Substitutions in an antibody Fv designed against a peptidase M1 domain protein

The target is the peptidase M1 alanyl aminopeptidase C-terminal domain-containing protein from Burkholderiales.

Target (residues unprefixed): MAVAIEHPAFKMNNPNRVRSVIHAFCLNNPASFHQADGSGYAFCAESVLALDPINPQVAARLARGLDRWRHFAQPYQGHMLSALKQVAACETLSADVKEVVSKALAS

Starting Fv (heavy chain H:, light chain L:, each numbered sequentially): VH: QVQLVESGGGVVQPGRSLRLSCAASGFTFSDHHMHWVRQAPGKGLEWVAVIFRFGFAQYYTDSVKGRFTISRDNSKNTLYLQMNTLRAEDTAVYYCARASNNIKYGGLSGLDVWGKGTTVTVSS VL: DIQMTQSPSSLSASVGDRVTITCRASQSYRNTLNWYQQKPGKAPKLLIYAIDRLQSGVPSRFSGSGSGTDFTLTISSLQPEDFATYYCQQSNLFFLTFGGGTKVEIK

Folding the sequences together gives this model.
């Protein structure tokens, strides 16, 4: 899927603006976020992991974009689960993000 | 054997274009974000760009945005850097570098594999 | 956004000396500081990641430490192969910044 190449978050050179656009992409842009190949969910997971050392509260908010994974059909459900597991595997995760992903995986 | 090999460097005039390639082998290329890092003669390291393992997200240092395009072809295990409107200050050795995907530390564990570099010289 | 000040810019040392190199970041981020070694004519090599984690294959005489904005690379007993330039590197989201480098030369 090449549609994400033109998204502002993907071509910006200002980290503060990138932070805001990532948040909007993952939480407020369901058409682009929910890709059948799982690329949006993987990007969300990578963004959570990149944000967590900078601002754990913002990173935790992003991670909540994956909370309702059980409510989605395949292949979306499996890709969202994989993204959650990727975040959860990080041993240096903040308490904020750890709480969100642990609850999502338990529910 | 994990390896990155850059090619496509050369001597070009200002305003011209050049395309760099980086061939990856010995690892699952599509599992890793990839970077370009450059080093001007006698100077330190300068990060240039990153592309995500899925290819849809790219970020650039300020001085190259709008002129350089990072891309990848996961089916060919190849990273690219298209350099347009070259300037004298773009003269450098360009390194292809692999980001670690160490799950324990969130994939921000640094650039764990580097190519030997390819030289770009921009002069009239 | 992130500025990295590395000191000293160069130093001369003898085999067996304890060498300390410092890196100061303009902003504090958890577990995002890496160290690289570069020998003349060669590509950089990752030494330390996540402030204090030793990369596979790196000798135990190398160690990293630090917190907040101040970080240190230490070589406990300098060996002939350690004469090189050392760089620190930090990231803000996906944007990387290198320090100016510290050249370690033979006395």
């Amino acid at each position: 899927m090449a549609v994400a190449i033109e998204h502002p978050a993907f071509k910006m050179n200002n980290p503060n603006r990138v932070r805001s656009v990532i948040h909007a992409f993952c939480l407020n842009n369901p058409a682009s976020f929910h890709q059948a190949d799982g690329s949006g969910y993987a990007f969300c997971a990578e963004s959570v992991l990149a944000l967590d050392p900078i601002n754990p509260q913002v990173a935790a908010r992003l991670a909540r974009g994956l909370d309702r994974w059980r409510h989605f059909a395949q292949p979306y459900q499996g890709h969202m689960l994989s993204a959650l597991k990727q975040v959860a595997a990080c041993e240096t995760l903040s308490a904020d993000v750890k709480e969100v992903v642990s609850k999502a995986l338990a529910s | 054997q994990v390896q990155l090999v850059e090619s496509g460097g050369g001597v070009v005039q200002p305003g011209r274009s050049l395309r760099l390639s980086c061939a990856a082998s010995g690892f699952t290329f599509s599992d890793h974000h990839m970077h370009w890092v450059r080093q001007a003669p006698g100077k330190g390291l300068e990060w240039v760009a990153v592309i995500f393992r899925f290819g849809f997200a790219q970020y650039y240092t300020d001085s190259v945005k709008g002129r350089f395009t990072i891309s990848r072809d996961n089916s060919k295990n190849t990273l690219y850097l298209q350099m347009n409107t070259l300037r004298a200050e773009d003269t450098a050795v360009y390194y292809c570098a692999r980001a670690s995907n160490n799950i324990k530390y969130g994939g921000l564990s640094g650039l764990d594999v580097w190519g030997k570099g390819t030289t770009v010289t921009v002069s009239s | 956004d992130i500025q990295m000040t590395q000191s000293p810019s160069s130093l001369s040392a003898s085999v067996g000396d304890r060498v300390t190199i410092t890196c100061r970041a303009s902003q504090s981020y958890r577990n995002t500081l890496n160290w690289y070694q570069q020998k003349p004519g060669k590509a950089p090599k990752l030494l330390i990641y996540a402030i204090d984690r030793l990369q596979s294959g790196v000798p135990s005489r190398f160690s990293g430490s630090g917190s907040g904005t101040d970080f240190t690379l230490t070589i406990s007993s300098l060996q002939p192969e350690d004469f090189a330039t050392y760089y620190c590197q930090q990231s803000n989201l996906f944007f990387l910044t290198f320090g100016g480098g510290t050249k370690v030369e033979i006395k």

All structures and outcomes reflect a prediction model's view of the interface rather than laboratory measurement.

(1) H:Ile103→Lys replaces a CDR-H3 residue that rests against Ala89. One would expect this variant to bind about as tightly as the parent, the best design so far, which is kept. The lysine only grazes Ala89 and Cys90, suggesting that the original contact contributes little.

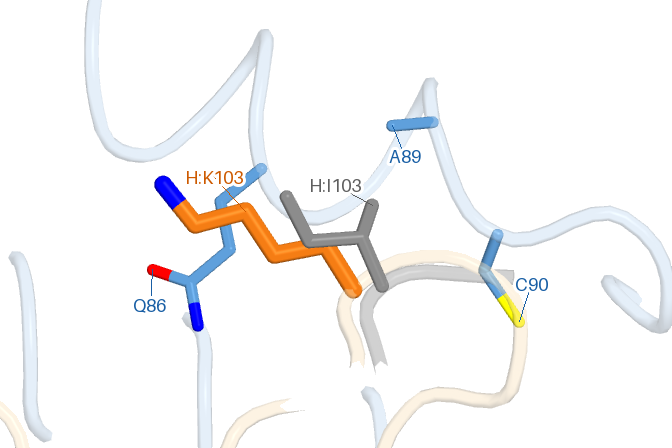
H:Ile103→Lys near Gln86, Ala89 and Cys90, with the old side chain gray, the new one orange and target residues blue. Only one of the repeated predictions is pictured each time, with dashes for its possible hydrogen bonds; the text follows the consensus of the predictions, so the two can differ.

(2) H:Gly55→His adds a side chain at a CDR-H2 position with no stable target contact. The substitution leaves predicted binding essentially as it was and is not retained. Histidine meets Ile5 and Phe43, but L:Leu93 loses Pro15 and Ile54, so gains and losses may cancel.

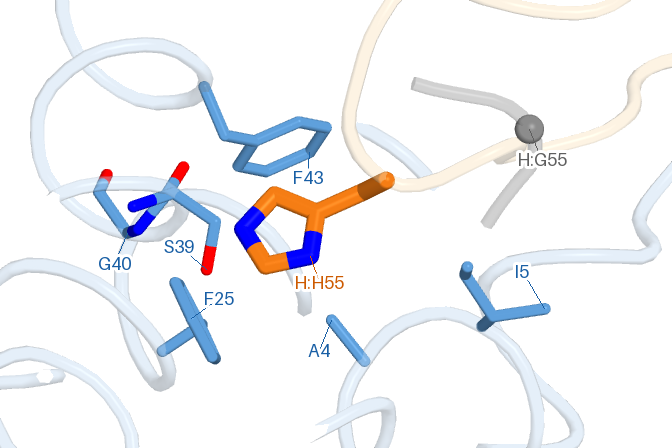
H:Gly55→His near Ile5, Phe25 and Phe43, with the parent overlaid on the variant's pose.

(3) H:Phe56→Tyr, L:Arg30→Ala and L:Phe94→Leu come together. H:Phe56 contacts Ala4, Phe10, Ser39 and Phe43, and L:Phe94 contacts Glu46 and Ala50. L:Arg30, in CDR-L1, forms a salt bridge with Asp52, hydrogen-bonds to the Asp52 and Pro53 backbones, and lies against Pro53 and Ser94. With these substitutions installed, the Fv is predicted to be a far inferior binder, and the parent stands. The variant cannot be placed reliably, so contacts offer no explanation, although removing the salt bridge is a plausible cost.

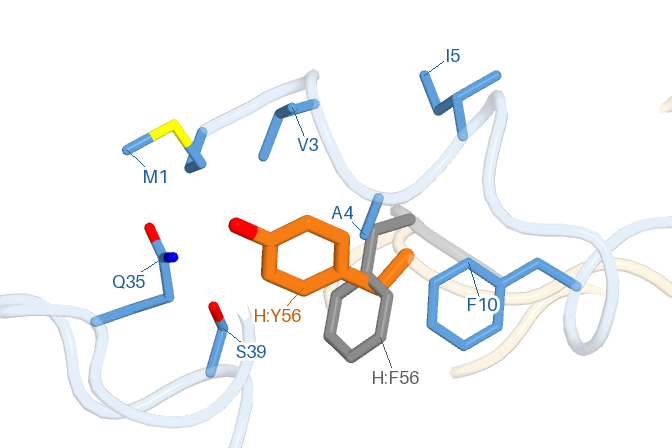
H:Phe56→Tyr near Ala4, Phe10 and Ser39, with the variant overlaid on the parent's pose.

(4) H:Phe54→Ser removes a CDR-H2 ring lying against the helical residues Ser39 and Ala42. One would expect this variant to bind far more tightly, and it becomes the parent. Serine makes no persistent contact, while H:Phe56 gains Phe25. The bulky ring may have hindered the loop from settling against the helix.

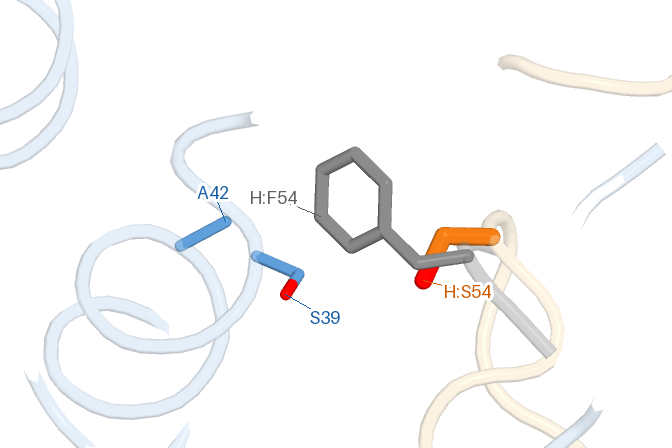
H:Phe54→Ser beside Ser39 and Ala42.

(5) H:Phe52→Trp and H:Gly55→Leu in CDR-H2 accompany L:Leu93→Gly in CDR-L3. In the parent, H:Phe52 contacts Phe43 and Glu46, H:Gly55 brushes Ala4, and L:Leu93 contacts Val18, Arg19, Ala50 and Leu51. The combination boosts predicted binding and is carried forward. Tryptophan additionally reaches Ser47 and Ala50, leucine sits against Phe25, Ser39 and Phe43, and L:Gly93 only skims Ala50 and Ile54. H:Arg53 gains packing with Glu46, and H:Ser54 with Ala42 and Phe43, whereas H:His33 loses its hydrogen bond to Glu46 and H:Phe56 leaves Phe10 and Phe25. Fuller nonpolar coverage around Phe43 may outweigh the losses, though no single substitution can be credited.

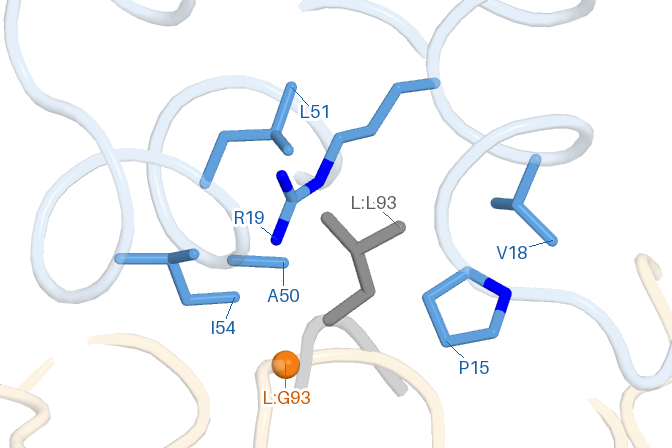
L:Leu93→Gly near Val18, Arg19, Ala50, Leu51 and Ile54.

(6) H:Leu55→Phe, L:Tyr29→Glu and L:Phe95→Leu alter the new leucine beside Phe43, a tyrosine on Ile54, and a ring spanning Met12 to Pro15 and Val18. With these installed, the Fv is modelled as a much poorer binder and is discarded. H:Phe55 adds Ile5, Phe10, Gln35 and Gly40, but L:Glu29 and L:Leu95 scarcely reach Ile54 and Pro15, respectively, and L:Arg30 loses its backbone hydrogen bond to Pro53. Lost light-chain aromatic packing or crowding at H:55 could be responsible.

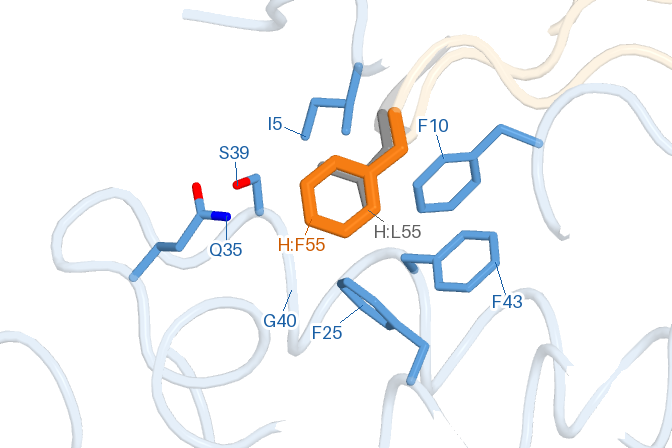
H:Leu55→Phe among Ile5, Phe10, Phe25, Ser39 and Phe43.

(7) H:Ser54→Asp, L:Tyr29→Ser and L:Arg30→Glu are combined. H:Ser54 contacts Ala42 and Phe43 and hydrogen-bonds to Glu46, L:Tyr29 covers Ile54, and L:Arg30 engages Asp52, Pro53, Thr92 and Ser94. One would expect far weaker binding than with the parent, which is kept. No dependable pose emerges, but the new carboxylates might be repelled by Glu46 and Asp52.

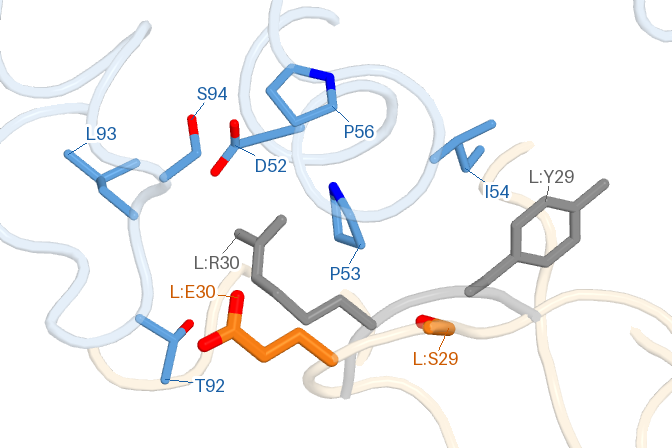
L:Arg30→Glu and L:Tyr29→Ser near Asp52, Pro53 and Ile54, with the variant overlaid on the parent's pose.

(8) H:Leu108→Phe enlarges a CDR-H3 residue that only brushes Pro53. The substitution boosts computed binding, and this variant becomes the parent. The ring has no lasting target contact, but H:Ile103 moves from Ala89 to Leu49 and Gln86, and H:Lys65 meets Asn13. The benefit is probably indirect, perhaps through the shape of CDR-H3.

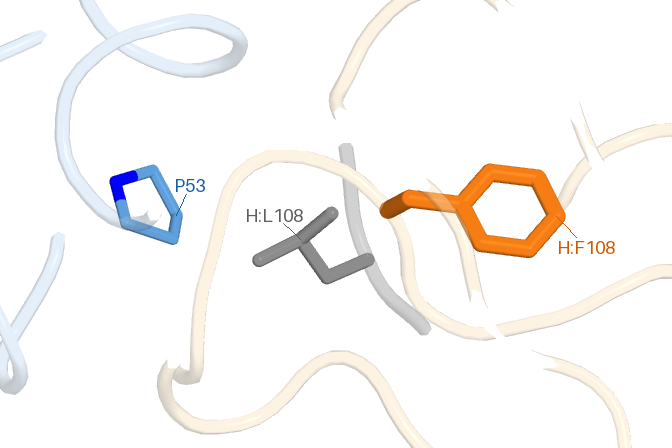
H:Leu108→Phe shown with Pro53.

(9) H:Leu55→Trp, H:Tyr105→Gln and L:Arg30→Leu replace the leucine on Phe25, Ser39 and Phe43, a tyrosine that rests on Thr92 and bonds to it through its backbone, and the arginine paired with Asp52. With these installed, the Fv is predicted to be a greatly inferior binder, and the parent stays. Its placement is too uncertain to assign contacts. An oversized tryptophan, reduced packing on Thr92 and the missing salt bridge are all possible causes.

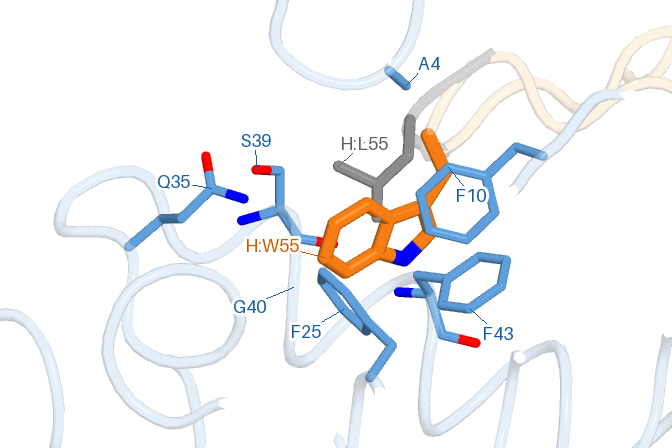
H:Leu55→Trp near Phe25, Ser39 and Phe43, with the variant overlaid on the parent's pose.

(10) H:Tyr59→Asp replaces a CDR-H2 ring lying on Met12 and Val18. One would expect this variant to bind more weakly, and it is dropped. Aspartate keeps Met12 and hydrogen-bonds to the Asn13 backbone but loses Val18, and the backbone bond between H:Tyr60 and Met12 disappears. A short, charged side chain probably suits this nonpolar patch poorly.

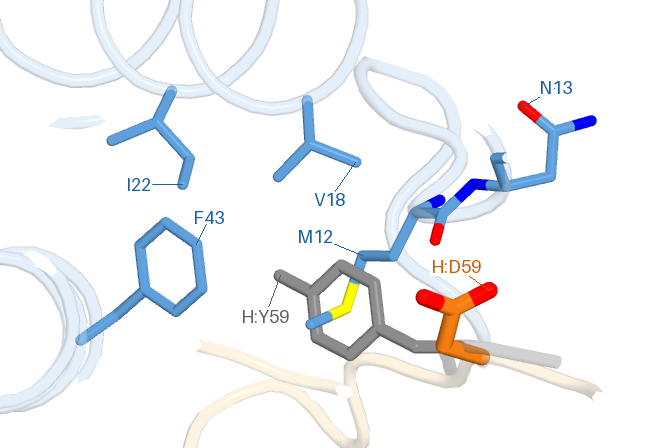
H:Tyr59→Asp near Met12, Asn13 and Val18.

(11) H:Ala57→Ile, H:Ile103→Tyr and H:Lys104→Met come together. Alanine contacts Phe10 and Phe43, isoleucine contacts Leu49 and Gln86, and lysine holds Glu91 by packing, a backbone hydrogen bond and a salt bridge. The set reduces predicted binding and is not retained. H:Ile57 gains no partners, H:Tyr103 keeps only Leu49, and H:Met104 stays on Glu91 without the salt bridge. The missing charge pair may matter, as may the accompanying loss of the H:Tyr60 bond to Met12.

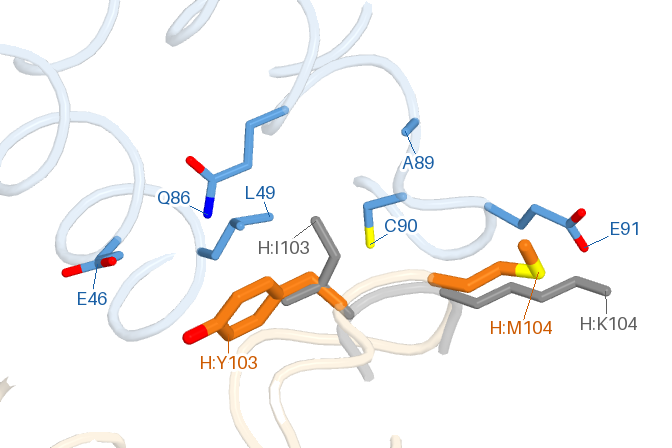
H:Lys104→Met and H:Ile103→Tyr near Leu49, Gln86 and Glu91.

(12) H:Trp52→Phe, H:Ser54→Phe and H:Leu55→Gly restore the starting CDR-H2, replacing residues that cover Phe25 and the helix face from Ser39 to Ala50. With these installed, the Fv is modelled as an inferior binder, and the parent remains. The pose shifts: H:Phe52 reaches only Phe43 and Glu46, H:Phe54 returns to Ser39 and Ala42, and H:Gly55 has no stable partner. This suggests that the parent's three residues help as a group.

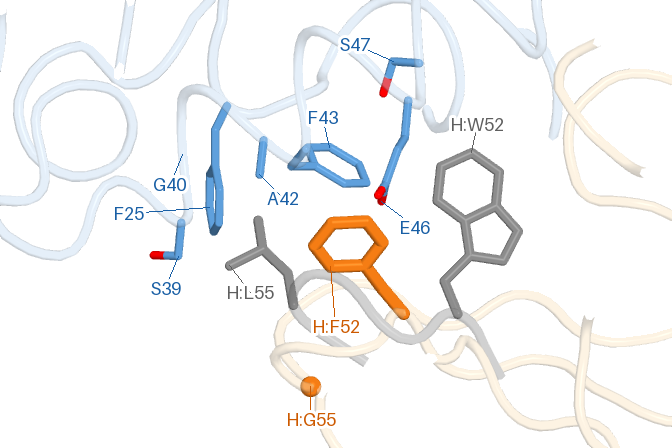
H:Trp52→Phe and H:Leu55→Gly near Phe25, Phe43, Glu46 and Ser47.

(13) H:Arg53→Lys, L:Arg30→Trp and L:Phe95→Tyr replace the salt-bridge partners of Glu46 and Asp52 and the ring on Asn13 to Pro15 and Val18. One would expect weaker binding than with the parent, which is retained. Lysine preserves its salt bridge, and tyrosine hydrogen-bonds to the backbone from Met12 to Asn14 but leaves Val18. Tryptophan merely grazes Pro53, so losing the L:Arg30 interactions is a likely contributor.

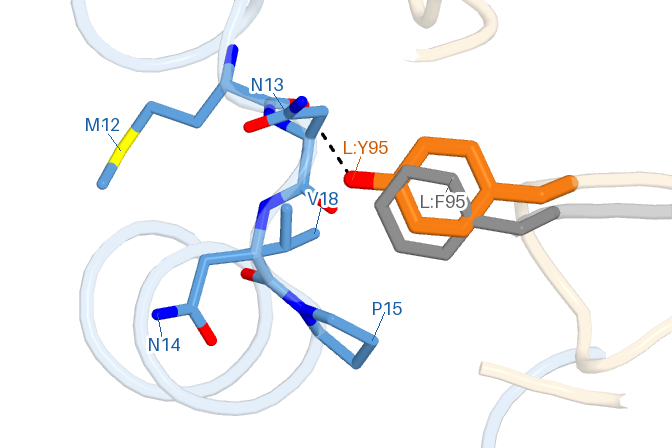
L:Phe95→Tyr beside Met12, Asn13, Asn14, Pro15 and Val18.

(14) L:Arg30→Leu is made alone. The arginine pairs with Asp52, hydrogen-bonds to the Asp52 and Thr92 backbones, and lies against Pro53 and Ser94. The substitution reduces modelled binding and is not kept. Leucine retains only Pro53, implying that nonpolar packing cannot replace the charge and hydrogen bonds of the guanidinium group.

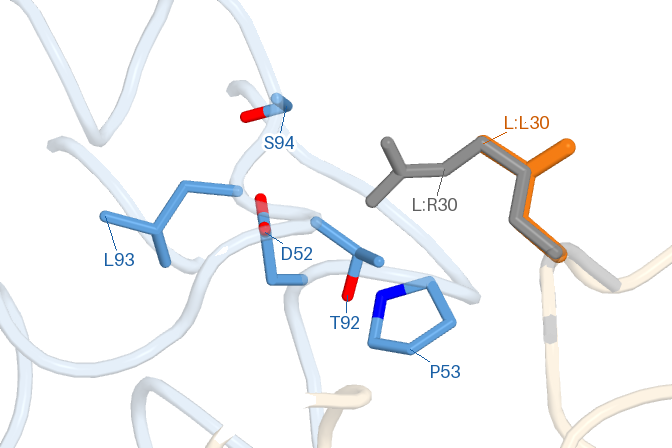
L:Arg30→Leu near Asp52, Pro53, Thr92 and Ser94.

(15) H:Gly107→Arg replaces a CDR-H3 glycine in marginal contact with Leu49. With arginine installed, the Fv is predicted to be a poorer binder, and the parent stands. Arginine hardly reaches Glu46, while H:Ile103 loses Leu49 and Gln86 and H:Tyr105 loses its hydrogen bond to Thr92. The loop may need glycine's small size or backbone freedom.

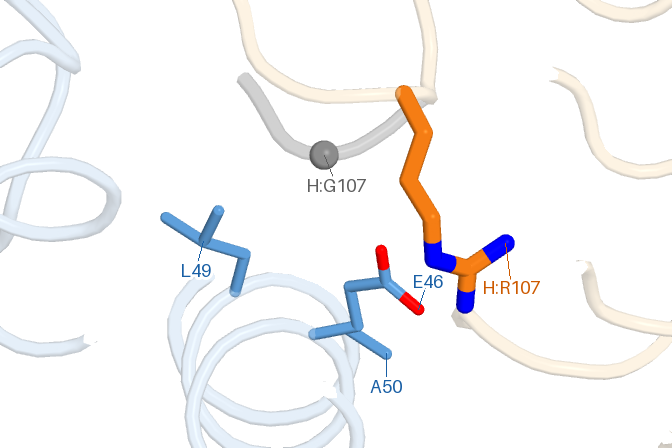
H:Gly107→Arg near Glu46, Leu49 and Ala50.

The best design overall is variant 8, carrying H:Phe52→Trp, H:Phe54→Ser, H:Gly55→Leu, H:Leu108→Phe and L:Leu93→Gly. It has a confidently modelled interface and is predicted to bind far better than the starting Fv.

Final sequence: VH: QVQLVESGGGVVQPGRSLRLSCAASGFTFSDHHMHWVRQAPGKGLEWVAVIWRSLFAQYYTDSVKGRFTISRDNSKNTLYLQMNTLRAEDTAVYYCARASNNIKYGGFSGLDVWGKGTTVTVSS VL: DIQMTQSPSSLSASVGDRVTITCRASQSYRNTLNWYQQKPGKAPKLLIYAIDRLQSGVPSRFSGSGSGTDFTLTISSLQPEDFATYYCQQSNGFFLTFGGGTKVEIK

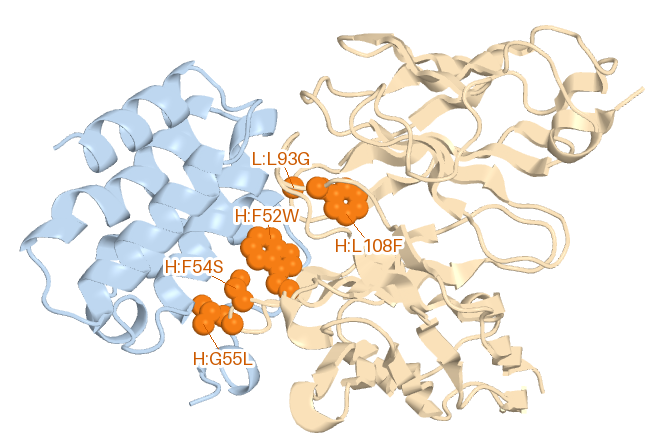
The final complex, with the target pale blue, the Fv pale orange and side chains that differ from the start as orange spheres.

The predictions favor a CDR-H2 that covers the surface around Phe43 with a large aromatic at H:52 and leucine at H:55, tested as a group, alongside a small serine at H:54. They favor aromatics at H:59 and, less certainly, L:95 against the Met12 to Val18 stretch. Basic residues meet the target's acids: L:Arg30 at Asp52, the only such pairing tested alone, H:Arg53 at Glu46 and H:Lys104 at Glu91. In CDR-H3, H:Gly107 and H:Phe108 are preferred despite little direct contact. The predictions disfavor phenylalanine at H:54, aspartate at H:59, arginine at H:107 and every tested replacement of L:Arg30. Phenylalanine and tryptophan at H:55 also warrant caution, although each appears only with other substitutions.